# Designing an antibody Fv against excisionase

An arginine in a loop of the target, an excisionase from Pseudomonadota, reaches into a cluster of acidic side chains on the starting antibody Fv. Just before it in the sequence lies a basic helix, and after it come the rest of the loop and a short strand.

Target sequence: MSTGTAPKTYRWVKLSKHCEETGDTPDAVHARRRKRVWTDGVQCRLGPDGNLYINPEEYNTWVESQPQQLHAHAA

Starting design: VH: QVQLVQSGAEVKKPGASVKVSCKASGYTFTDYNIEWVRQAPRQGLEWMGEIHDDDDDARLNQKFKDRVTMTRDTSTSTVYMELSSLRSEDTAVYYCARDAYFIILDYWGQGTLVTVSS VL: DIVMTQTPLSLSVTPGQPASISCRSSQSLQVTPNINKLYWYLHKPGQPPQLLIYEASNRYSGVPDRFSGSGSGTDFTLKISRVEAEDVGVYYCMQSLQLPLTFGGGTKVEIK

Computed backbone of the complex, before any changes:
């Protein structure tokens, strides 16, 4: 258990909900996984049910860390 | 069932190149990356790089960057690793293995022995 | 590069006795409280390496339950509760948190 730091909340939403809310696309997300732009367990995670899950906080951090002004789009 | 079948053993002279193939079957080839790992005699495992399904470029271990080329042929579900300017220390068994995201290197090819000798 | 250090370098075990192998990483492999990007492989003579444990503690399909993994952060352990003749080989830990993927130096397990 971490002490002395703010707890990091790990909330996972299904890929479909993530895409609905952000305008991201499944193809773009899968491409980022394959290219290691995203790390399994950080921005995304394949769940035991076979669905891909996205961490919205880590998505936002990733968007804000990019020097480019482009976000993931529908491919 | 998942299979990765590699090309046969090779004997090369220093300065030559070798191209090892790895043919995948039993899964949707374009969904997963292929990693290349080698092991020199009496030594440990060493990652060489990976090739992505729709990438223009592979991701290579900087140790080998100038000597390794990785390519793929989606129509035959085959990945290739080419190592140039061979040295005796490149004598090793070269493996391809599948990257299944959170289950990394779950299936391995049978290995390809490359012997570099003068 | 993340350095992976295994101990011991070799282990001579009486059949049926337990074995324990340690792996330490130069930086934390923990990405969430429950996810550590640490893997264990067994390399038997004449065969390609085979996956035993993924993400520190999960047994891969078909792996006997005498194999177990534990640990988090930078310190990980593979245990074999009762070593059998078929368990002979070199055991490697590996991290997949960042490229290059890196392996420990290996632990050779033999039957005495």
């Amino acid at each position: 258990m971490s002490t002395g730091t703010a707890p990091k909340t790990y909330r996972w939403v299904k890929l479909s909900k993530h895409c609905e809310e952000t305008g991201d696309t499944p193809d773009a997300v899968h491409a980022r996984r394959r290219k290691r732009v995203w790390t399994d367990g950080v921005q995304c995670r394949l769940g035991p049910d076979g669905n891909l899950y996205i961490n919205p906080e880590e998505y936002n951090t990733w968007v804000e860390s990019q020097p480019q002004q482009l976000h993931a789009h529908a491919a | 069932q998942v299979q990765l079948v590699q090309s046969g053993a090779e004997v090369k002279k220093p300065g030559a190149s070798v191209k090892v193939s790895c043919k995948a079957s039993g899964y949707t080839f374009t969904d997963y990356n292929i990693e290349w790992v080698r092991q020199a005699p009496r030594q440990g495992l060493e990652w060489m790089g990976e090739i992505h399904d729709d990438d223009d470029d592979a991701r290579l271990n900087q140790k080998f960057k100038d000597r390794v080329t990785m390519t793929r042929d989606t129509s035959t579900s085959t990945v290739y690793m080419e190592l140039s300017s061979l040295r005796s220390e490149d004598t090793a068994v070269y493996y391809c293995a599948r990257d299944a995201y959170f289950i990394i290197l779950d299936y391995w090819g049978q290995g390809t022995l490359v012997t570099v000798s003068s | 590069d993340i350095v992976m250090t295994q101990t011991p370098l070799s282990l001579s075990v009486t059949p049926g006795q337990p074995a324990s192998i340690s792996c330490r990483s130069s930086q934390s492999l923990q990405v969430t409280p429950n996810i550590n990007k640490l893997y264990w492989y067994l390399h038997k003579p004449g065969q390609p390496p085979q996956l035993l444990i993924y993400e520190a503690s999960n047994r891969y399909s078909g792996v006997p339950d005498r194999f177990s993994g534990s640990g988090s952060g930078t310190d990980f352990t593979l245990k074999i509760s009762r070593v059998e003749a078929e368990d002979v080989g070199v055991y490697y830990c590996m991290q997949s948190l960042q490229l290059p993927l890196t392996f420990g130096g290996g632990t050779k397990v033999e039957i005495k």

That arginine is Arg36, and it forms salt bridges with VH Glu35, VH Glu50 and VH Asp99. Binder residues carry the label VH or VL, and unlabelled residues belong to the target. Numbering runs sequentially along each chain. All structures and outcomes here are predictions from a structural model, plausible but untested by experiment. Each candidate is built on the incumbent, the best design so far, and compared with it.

Candidate 1. The swap is VL Leu101→Arg in CDR-L3, where the leucine only grazes Arg36. Predicted engagement of the target wanes sharply, and the starting design remains the incumbent. The model cannot place the variant reliably. A longer, positively charged side chain probably both crowds and repels Arg36.

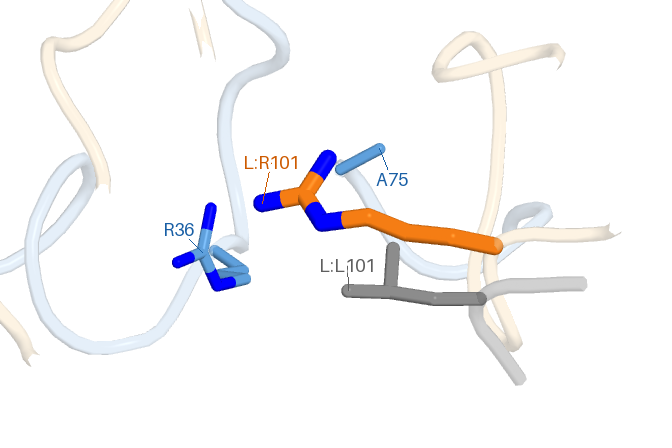
Close-up of VL Leu101→Arg, with the old side chain in gray, the new one in orange, and target Arg36 and Ala75 in blue. Dashes in these pictures mark polar contacts in a single prediction; only those that persist from model to model count as bonds in the text.

Candidate 2. This combines VH His52→Ile in CDR-H2, VH Phe102→Tyr in CDR-H3 and VL Thr32→Ser in CDR-L1. The histidine rests against Arg34, the phenylalanine against Arg45 and Leu46, and the threonine against Tyr10. Per the model, the set probably leaves affinity about the same, and it is not kept. The new residues retain those contacts, and the isoleucine also reaches Lys35. VH Asp57 gains a salt bridge to Lys35 while VH Tyr101 leaves Arg34, so gains and losses may cancel.

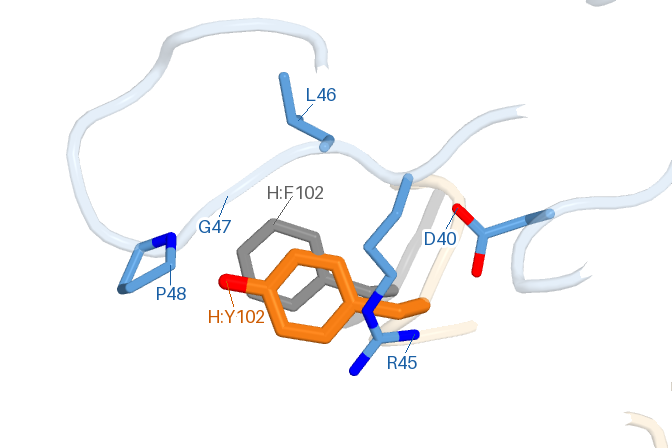
VH Phe102→Tyr is shown with target Asp40, Arg45 and Leu46.

Candidate 3. VH Tyr101→Phe removes the hydroxyl from a CDR-H3 ring that lies against Arg33 and Arg34 in the helix. If the binder takes on this swap, its engagement will likely be preserved, and the incumbent stays. The phenylalanine touches Arg33 and Leu46, which suggests that the ring can serve without its hydroxyl.

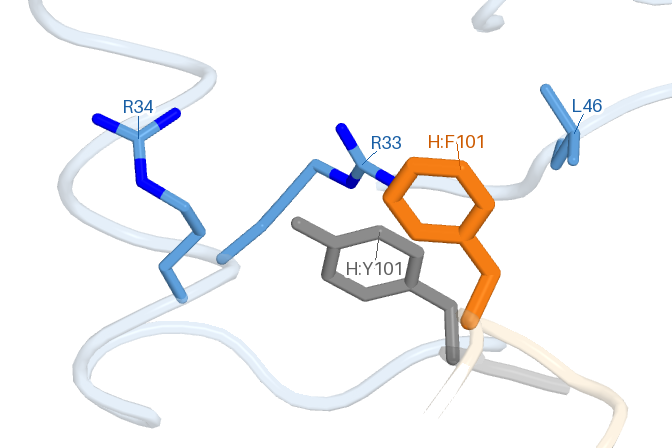
VH Tyr101→Phe is shown with target Arg33, Arg34 and Leu46.

Candidate 4. VL Ile35→Trp enlarges a CDR-L1 residue that leans on Arg45 in the strand. Set against the incumbent, the variant has far inferior predicted binding and is dropped. No dependable arrangement of the complex emerges, perhaps because the indole is too large for the space beside the strand.

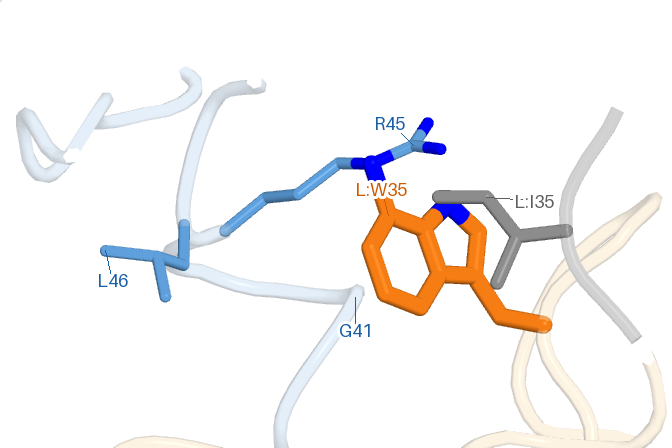
VL Ile35→Trp is shown with target Gly41, Arg45 and Leu46.

Candidate 5. VL Thr32→Ala trims a side chain that touches Tyr10. If it is introduced, binding is expected to stay about the same, so the threonine remains. Alanine still meets Tyr10, although VH Tyr101 loses touch with Arg34. The threonine's hydroxyl and branching appear to add little.

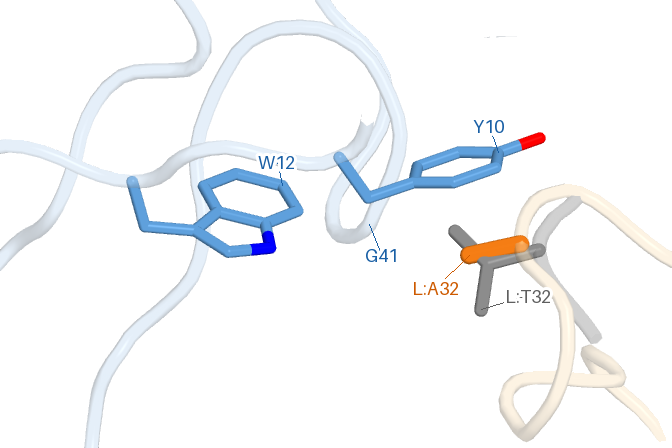
VL Thr32→Ala is shown with target Tyr10, Trp12 and Gly41.

Candidate 6. VL Leu101→Tyr puts an aromatic ring where the leucine brushes Arg36. Engineered into the incumbent, the swap loosens predicted binding and is discarded. The variant's placement is uncertain. Since tyrosine and arginine both do harm here, limited room is a plausible shared cause, with positive charge perhaps explaining arginine's larger penalty.

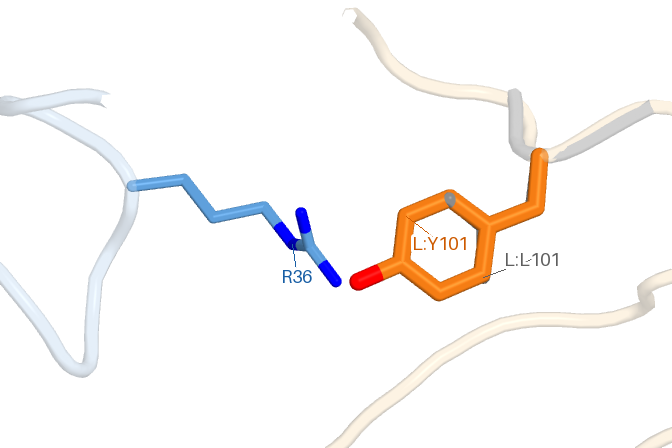
VL Leu101→Tyr is shown with target Arg36, the variant overlaid on the earlier design's pose.

Candidate 7. VL Thr32→Tyr, VL Glu55→Lys and VL Leu99→Trp arrive together. The threonine touches Tyr10, the CDR-L2 glutamate forms a salt bridge with Arg45 near Asp40, and the CDR-L3 leucine lies against Arg36. Modelled engagement falls steeply, and the incumbent stands. There is no trustworthy structure to inspect. Charge reversal beside Arg45 and bulk beside Arg36 are both suspects, but no single swap can be blamed.

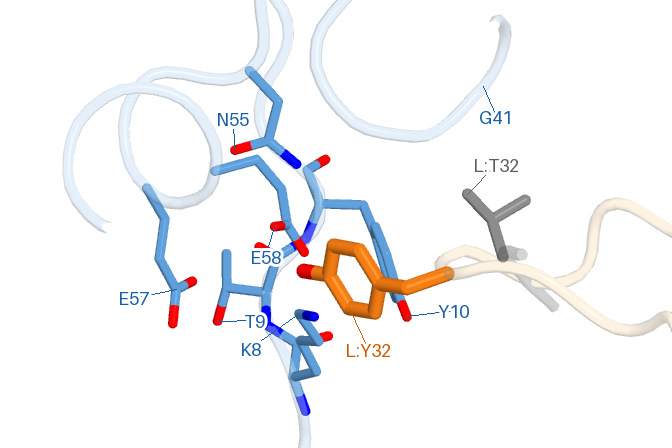
VL Thr32→Tyr is overlaid on the earlier design's pose, among target residues including Thr9, Tyr10 and Gly41.

Candidate 8. VL Leu99→Glu replaces the leucine lying against Arg36 with an acid. Per the model, this probably lowers affinity greatly, and the leucine stays. The complex has no well-defined geometry. Although opposite charges attract, this position may need to offer a fitted nonpolar surface, and another carboxylate here could repel the acids already around Arg36.

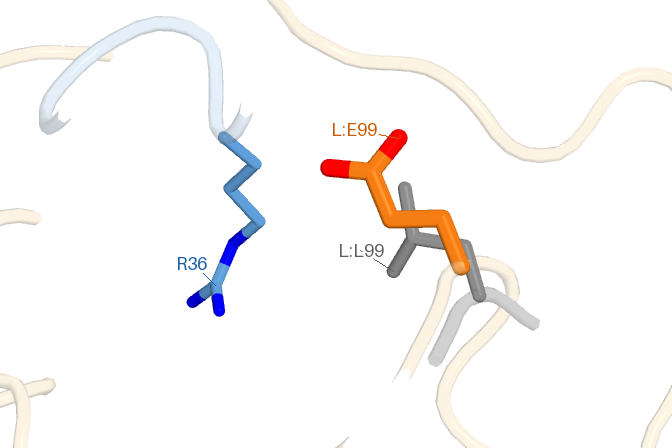
VL Leu99→Glu is shown with target Arg36.

Candidate 9. VH Ile103→Asp changes a CDR-H3 residue that has no consistent target contact. With this swap, predicted engagement is greatly enhanced, and the variant becomes the incumbent. The aspartate forms a salt bridge with Arg36. VH Tyr101 leaves Arg34 for Arg45 and Asp40, hydrogen bonding to the latter, while VH Phe102 loses Leu46 and VL Val31 loses Val42. The new charge pair probably helps, though the wider rearrangement may also contribute.

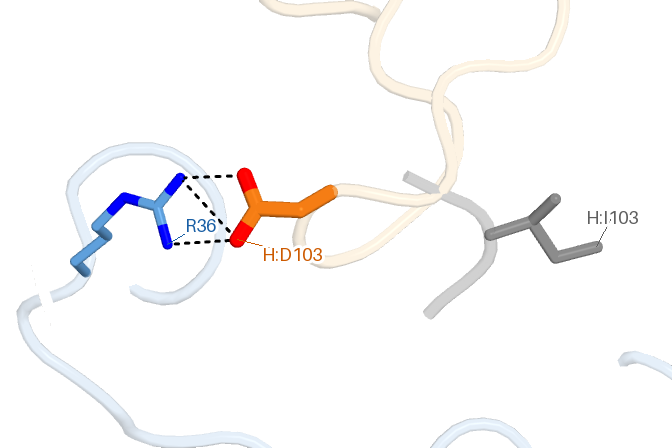
VH Ile103→Asp is shown with target Arg36, the earlier binder overlaid on the variant's pose.

Candidate 10. The swaps are VH Asp53→Trp, VH Phe102→Tyr and VL Ile35→Gln. In the incumbent, the CDR-H2 aspartate forms a salt bridge with Arg34, the phenylalanine touches Arg33, Thr39, Asp40 and Cys44, and the isoleucine meets Arg45. In the comparison, computed binding proves far inferior, and all are dropped. The model settles on no clear complex. Trading an acid for a bulky ring beside the basic helix could be costly, but the effects cannot be separated.

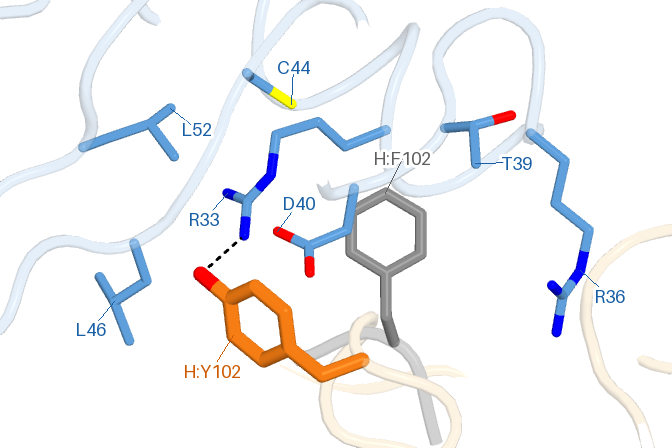
VH Phe102→Tyr is shown among target residues including Arg33, Thr39, Asp40 and Cys44.

Candidate 11. VH Tyr101→Pro replaces a residue that contacts Arg33, Asp40, Arg45, Leu46 and Leu52, with hydrogen bonds to Asp40 and the Leu46 backbone. If proline is introduced, binding is predicted to weaken, so the tyrosine stays. Proline reaches only Leu46. Among other shifts, VH Phe102 trades Arg33 and Asp40 for Arg45, and VH Asp103 approaches the like-charged Asp40. Proline probably cannot span helix and strand as an aromatic ring does.

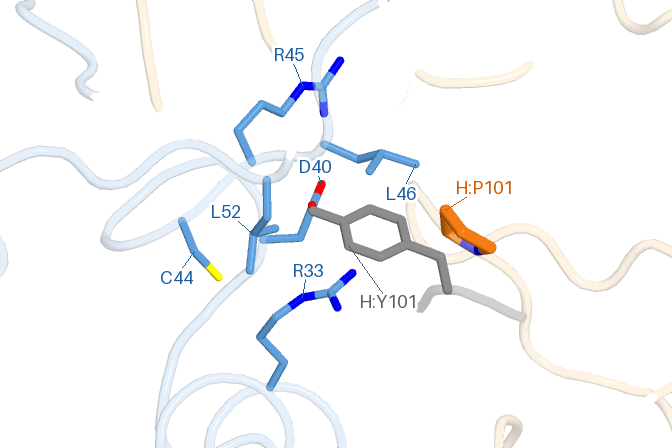
VH Tyr101→Pro is shown with target Arg33, Asp40, Arg45, Leu46 and Leu52.

Candidate 12. VL Lys37→Asn neutralizes a CDR-L1 residue that forms a salt bridge with Asp40 but sits near the positive Arg45. Built into the incumbent, it loosens modelled binding and is not kept. The asparagine hydrogen bonds to the Asp40 backbone, and CDR-H3 gains hydrogen bonds to Arg33 and the backbones of Cys44 and Arg45. These apparently do not repay the lost salt bridge.

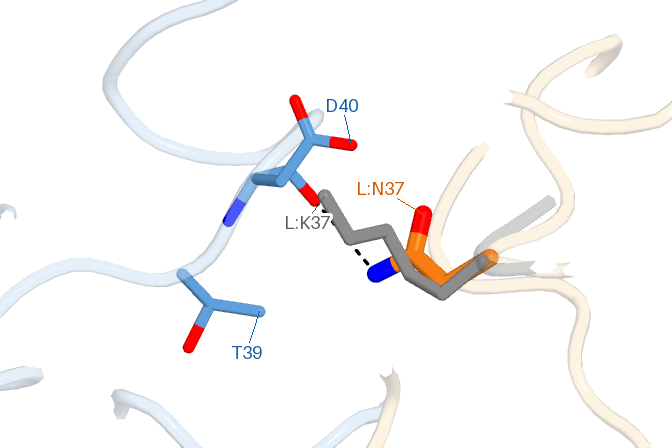
VL Lys37→Asn is shown with target Thr39 and Asp40, the earlier binder overlaid on the variant's pose.

Candidate 13. VL Ser96→Asn lengthens a CDR-L3 residue that makes no stable contact with the target. Predicted engagement intensifies, and this variant takes over as incumbent. The asparagine hydrogen bonds to Arg36. VH Phe102 settles against Arg45 and Leu46 and bonds to Asp40 through its own backbone, while VH Tyr101 releases Asp40 and Arg45. The amide likely reaches Arg36 where serine falls short.

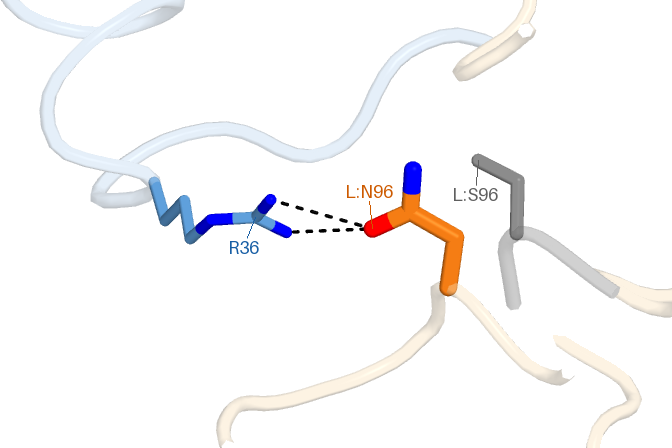
VL Ser96→Asn is shown with target Arg36.

Candidate 14. This joins VH Asp54→Glu, VH Tyr101→Phe and VH Phe102→Tyr. The CDR-H2 aspartate has no regular target partner, the tyrosine touches Arg33, Leu46 and Leu52, and the phenylalanine holds Asp40, Arg45 and Leu46. Per the model, affinity probably changes little, and the incumbent holds. The glutamate forms a salt bridge with Lys35 and VH Tyr102 adds a hydrogen bond to the Leu46 backbone, but VH Phe101 misses Leu52 and VH His52 leaves Arg34. These changes may offset one another.

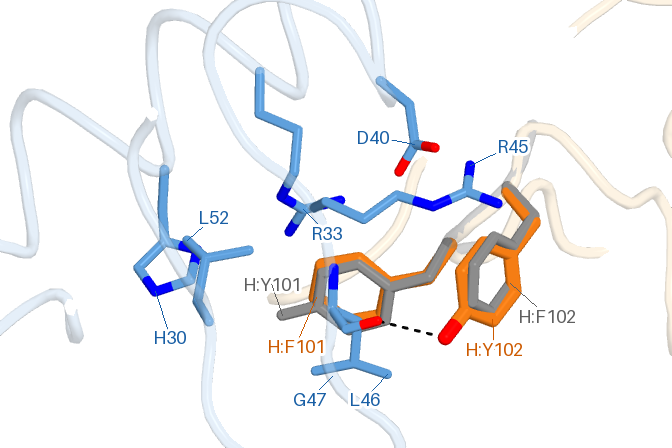
VH Tyr101→Phe and VH Phe102→Tyr are shown with target Arg33, Asp40, Arg45, Leu46 and Leu52.

Candidate 15. VH Tyr101→Phe now comes alone, at the ring touching Arg33, Leu46 and Leu52. If the binder takes it on, engagement is expected to be preserved, and the incumbent is unchanged. The phenylalanine keeps Arg33 and Leu46 but not Leu52, and VL Ile35 picks up Arg45. Again the hydroxyl seems dispensable.

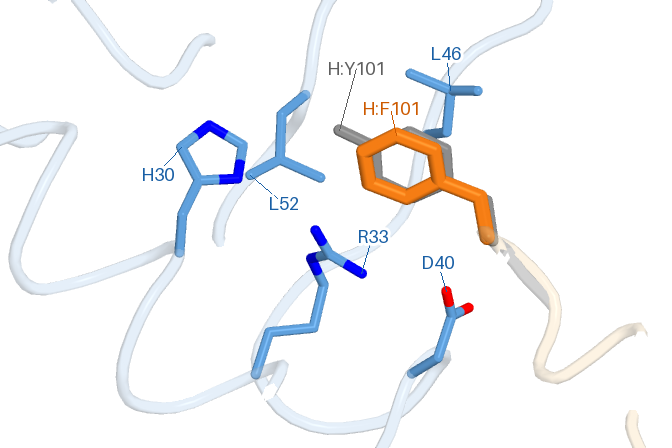
VH Tyr101→Phe is shown with target His30, Arg33, Asp40, Leu46 and Leu52.

Candidate 16. The swaps are VH His52→Ile, VH Asp99→Asn and VH Phe102→Tyr. The histidine touches Arg34 and Lys35, the CDR-H3 aspartate pairs with Arg36, and the phenylalanine holds Asp40, Arg45 and Leu46. Set against the incumbent, the variant has superior predicted binding, and all its swaps carry forward. Isoleucine and tyrosine keep their predecessors' contacts, the tyrosine adds a hydrogen bond to the Leu46 backbone, and the asparagine only skims Arg36. With VH Asp103 present, shedding a nearby acid may ease charge crowding. Only VH Asp99→Asn is previously untried, but no variant isolates it, so the credit belongs to the set.

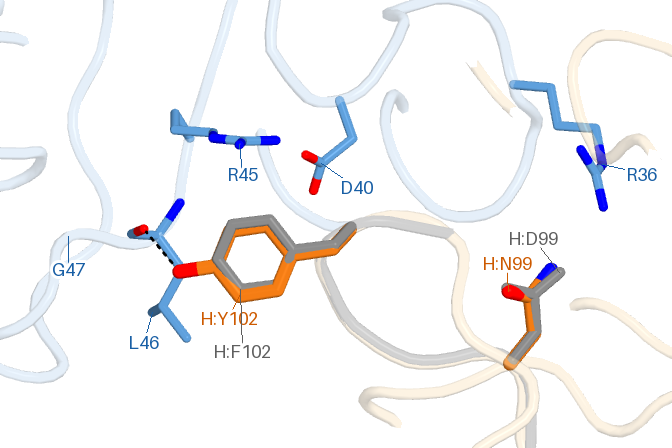
VH Phe102→Tyr and VH Asp99→Asn are shown with target Arg36, Asp40, Arg45 and Leu46.

Candidate 17. VL Lys37→Phe replaces the lysine near Arg45, which now has both a salt bridge to Asp40 and a hydrogen bond to that residue's backbone. If it is introduced, binding is predicted to weaken greatly, so the lysine stays. The ring lies against Thr39 and Asp40, while VH Tyr102 loses its backbone bond to Asp40 and VL Val31 loses Val42. Nonpolar contact seems a poor substitute for pairing with this carboxylate.

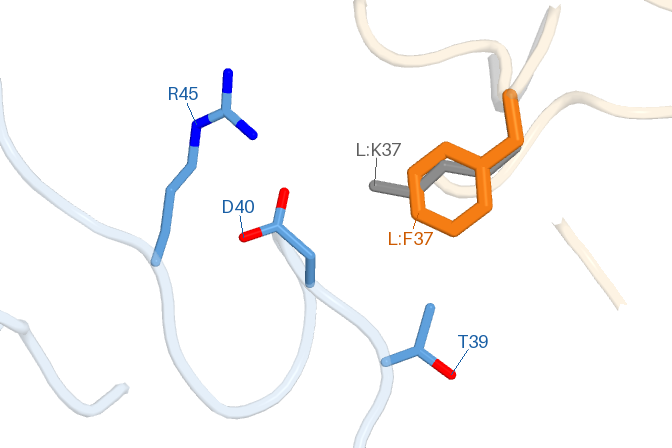
VL Lys37→Phe is shown with target Thr39, Asp40 and Arg45.

The best design overall is candidate 16, which is predicted to bind far better than the start. It carries VH His52→Ile, VH Asp99→Asn, VH Phe102→Tyr, VH Ile103→Asp and VL Ser96→Asn.

Final design: VH: QVQLVQSGAEVKKPGASVKVSCKASGYTFTDYNIEWVRQAPRQGLEWMGEIIDDDDDARLNQKFKDRVTMTRDTSTSTVYMELSSLRSEDTAVYYCARNAYYDILDYWGQGTLVTVSS VL: DIVMTQTPLSLSVTPGQPASISCRSSQSLQVTPNINKLYWYLHKPGQPPQLLIYEASNRYSGVPDRFSGSGSGTDFTLKISRVEAEDVGVYYCMQNLQLPLTFGGGTKVEIK

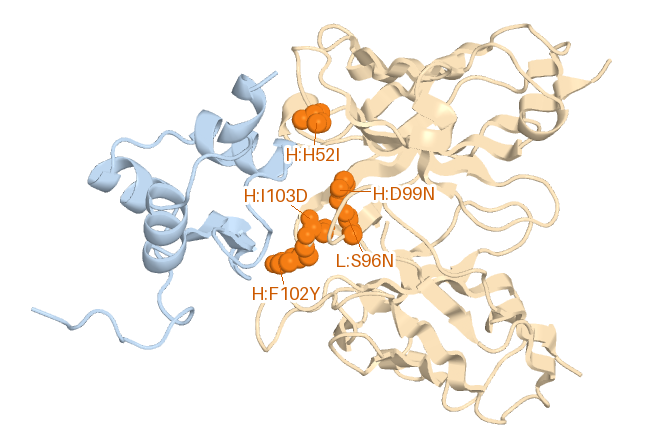
The whole final complex is shown with the target in pale blue, the binder in pale orange, and side chains that differ from the start as orange spheres.

The predictions favor a binder that surrounds Arg36 with well-placed partners: acids at VH Glu35 and VH Glu50, an amide at VL Asn96 and a nonpolar surface at VL Leu99. They strongly favor VH Asp103 too, although in the final model it lies near Asp40 without its earlier salt bridge to Arg36, so the final contacts do not explain its benefit.

Across the helix and strand, the predictions favor aromatic rings at VH positions 101 and 102. Tyrosine or phenylalanine serves at the first, and tyrosine at the second can bond to the Leu46 backbone. Asp40 is best met by the positive VL Lys37. In the final model VL Glu55 pairs with Arg45, VH Asp53 pairs with Lys35 and VH Ile52 covers Arg34 and Lys35, though none of these is tested alone. VL position 32 tolerates small side chains.

The predictions disfavor arginine or tyrosine at VL position 101, tryptophan at VL position 35, glutamate at VL position 99, proline at VH position 101 and neutral replacements for VL Lys37. Even on so basic a site, where an acid sits appears to matter more than how much negative charge the binder carries.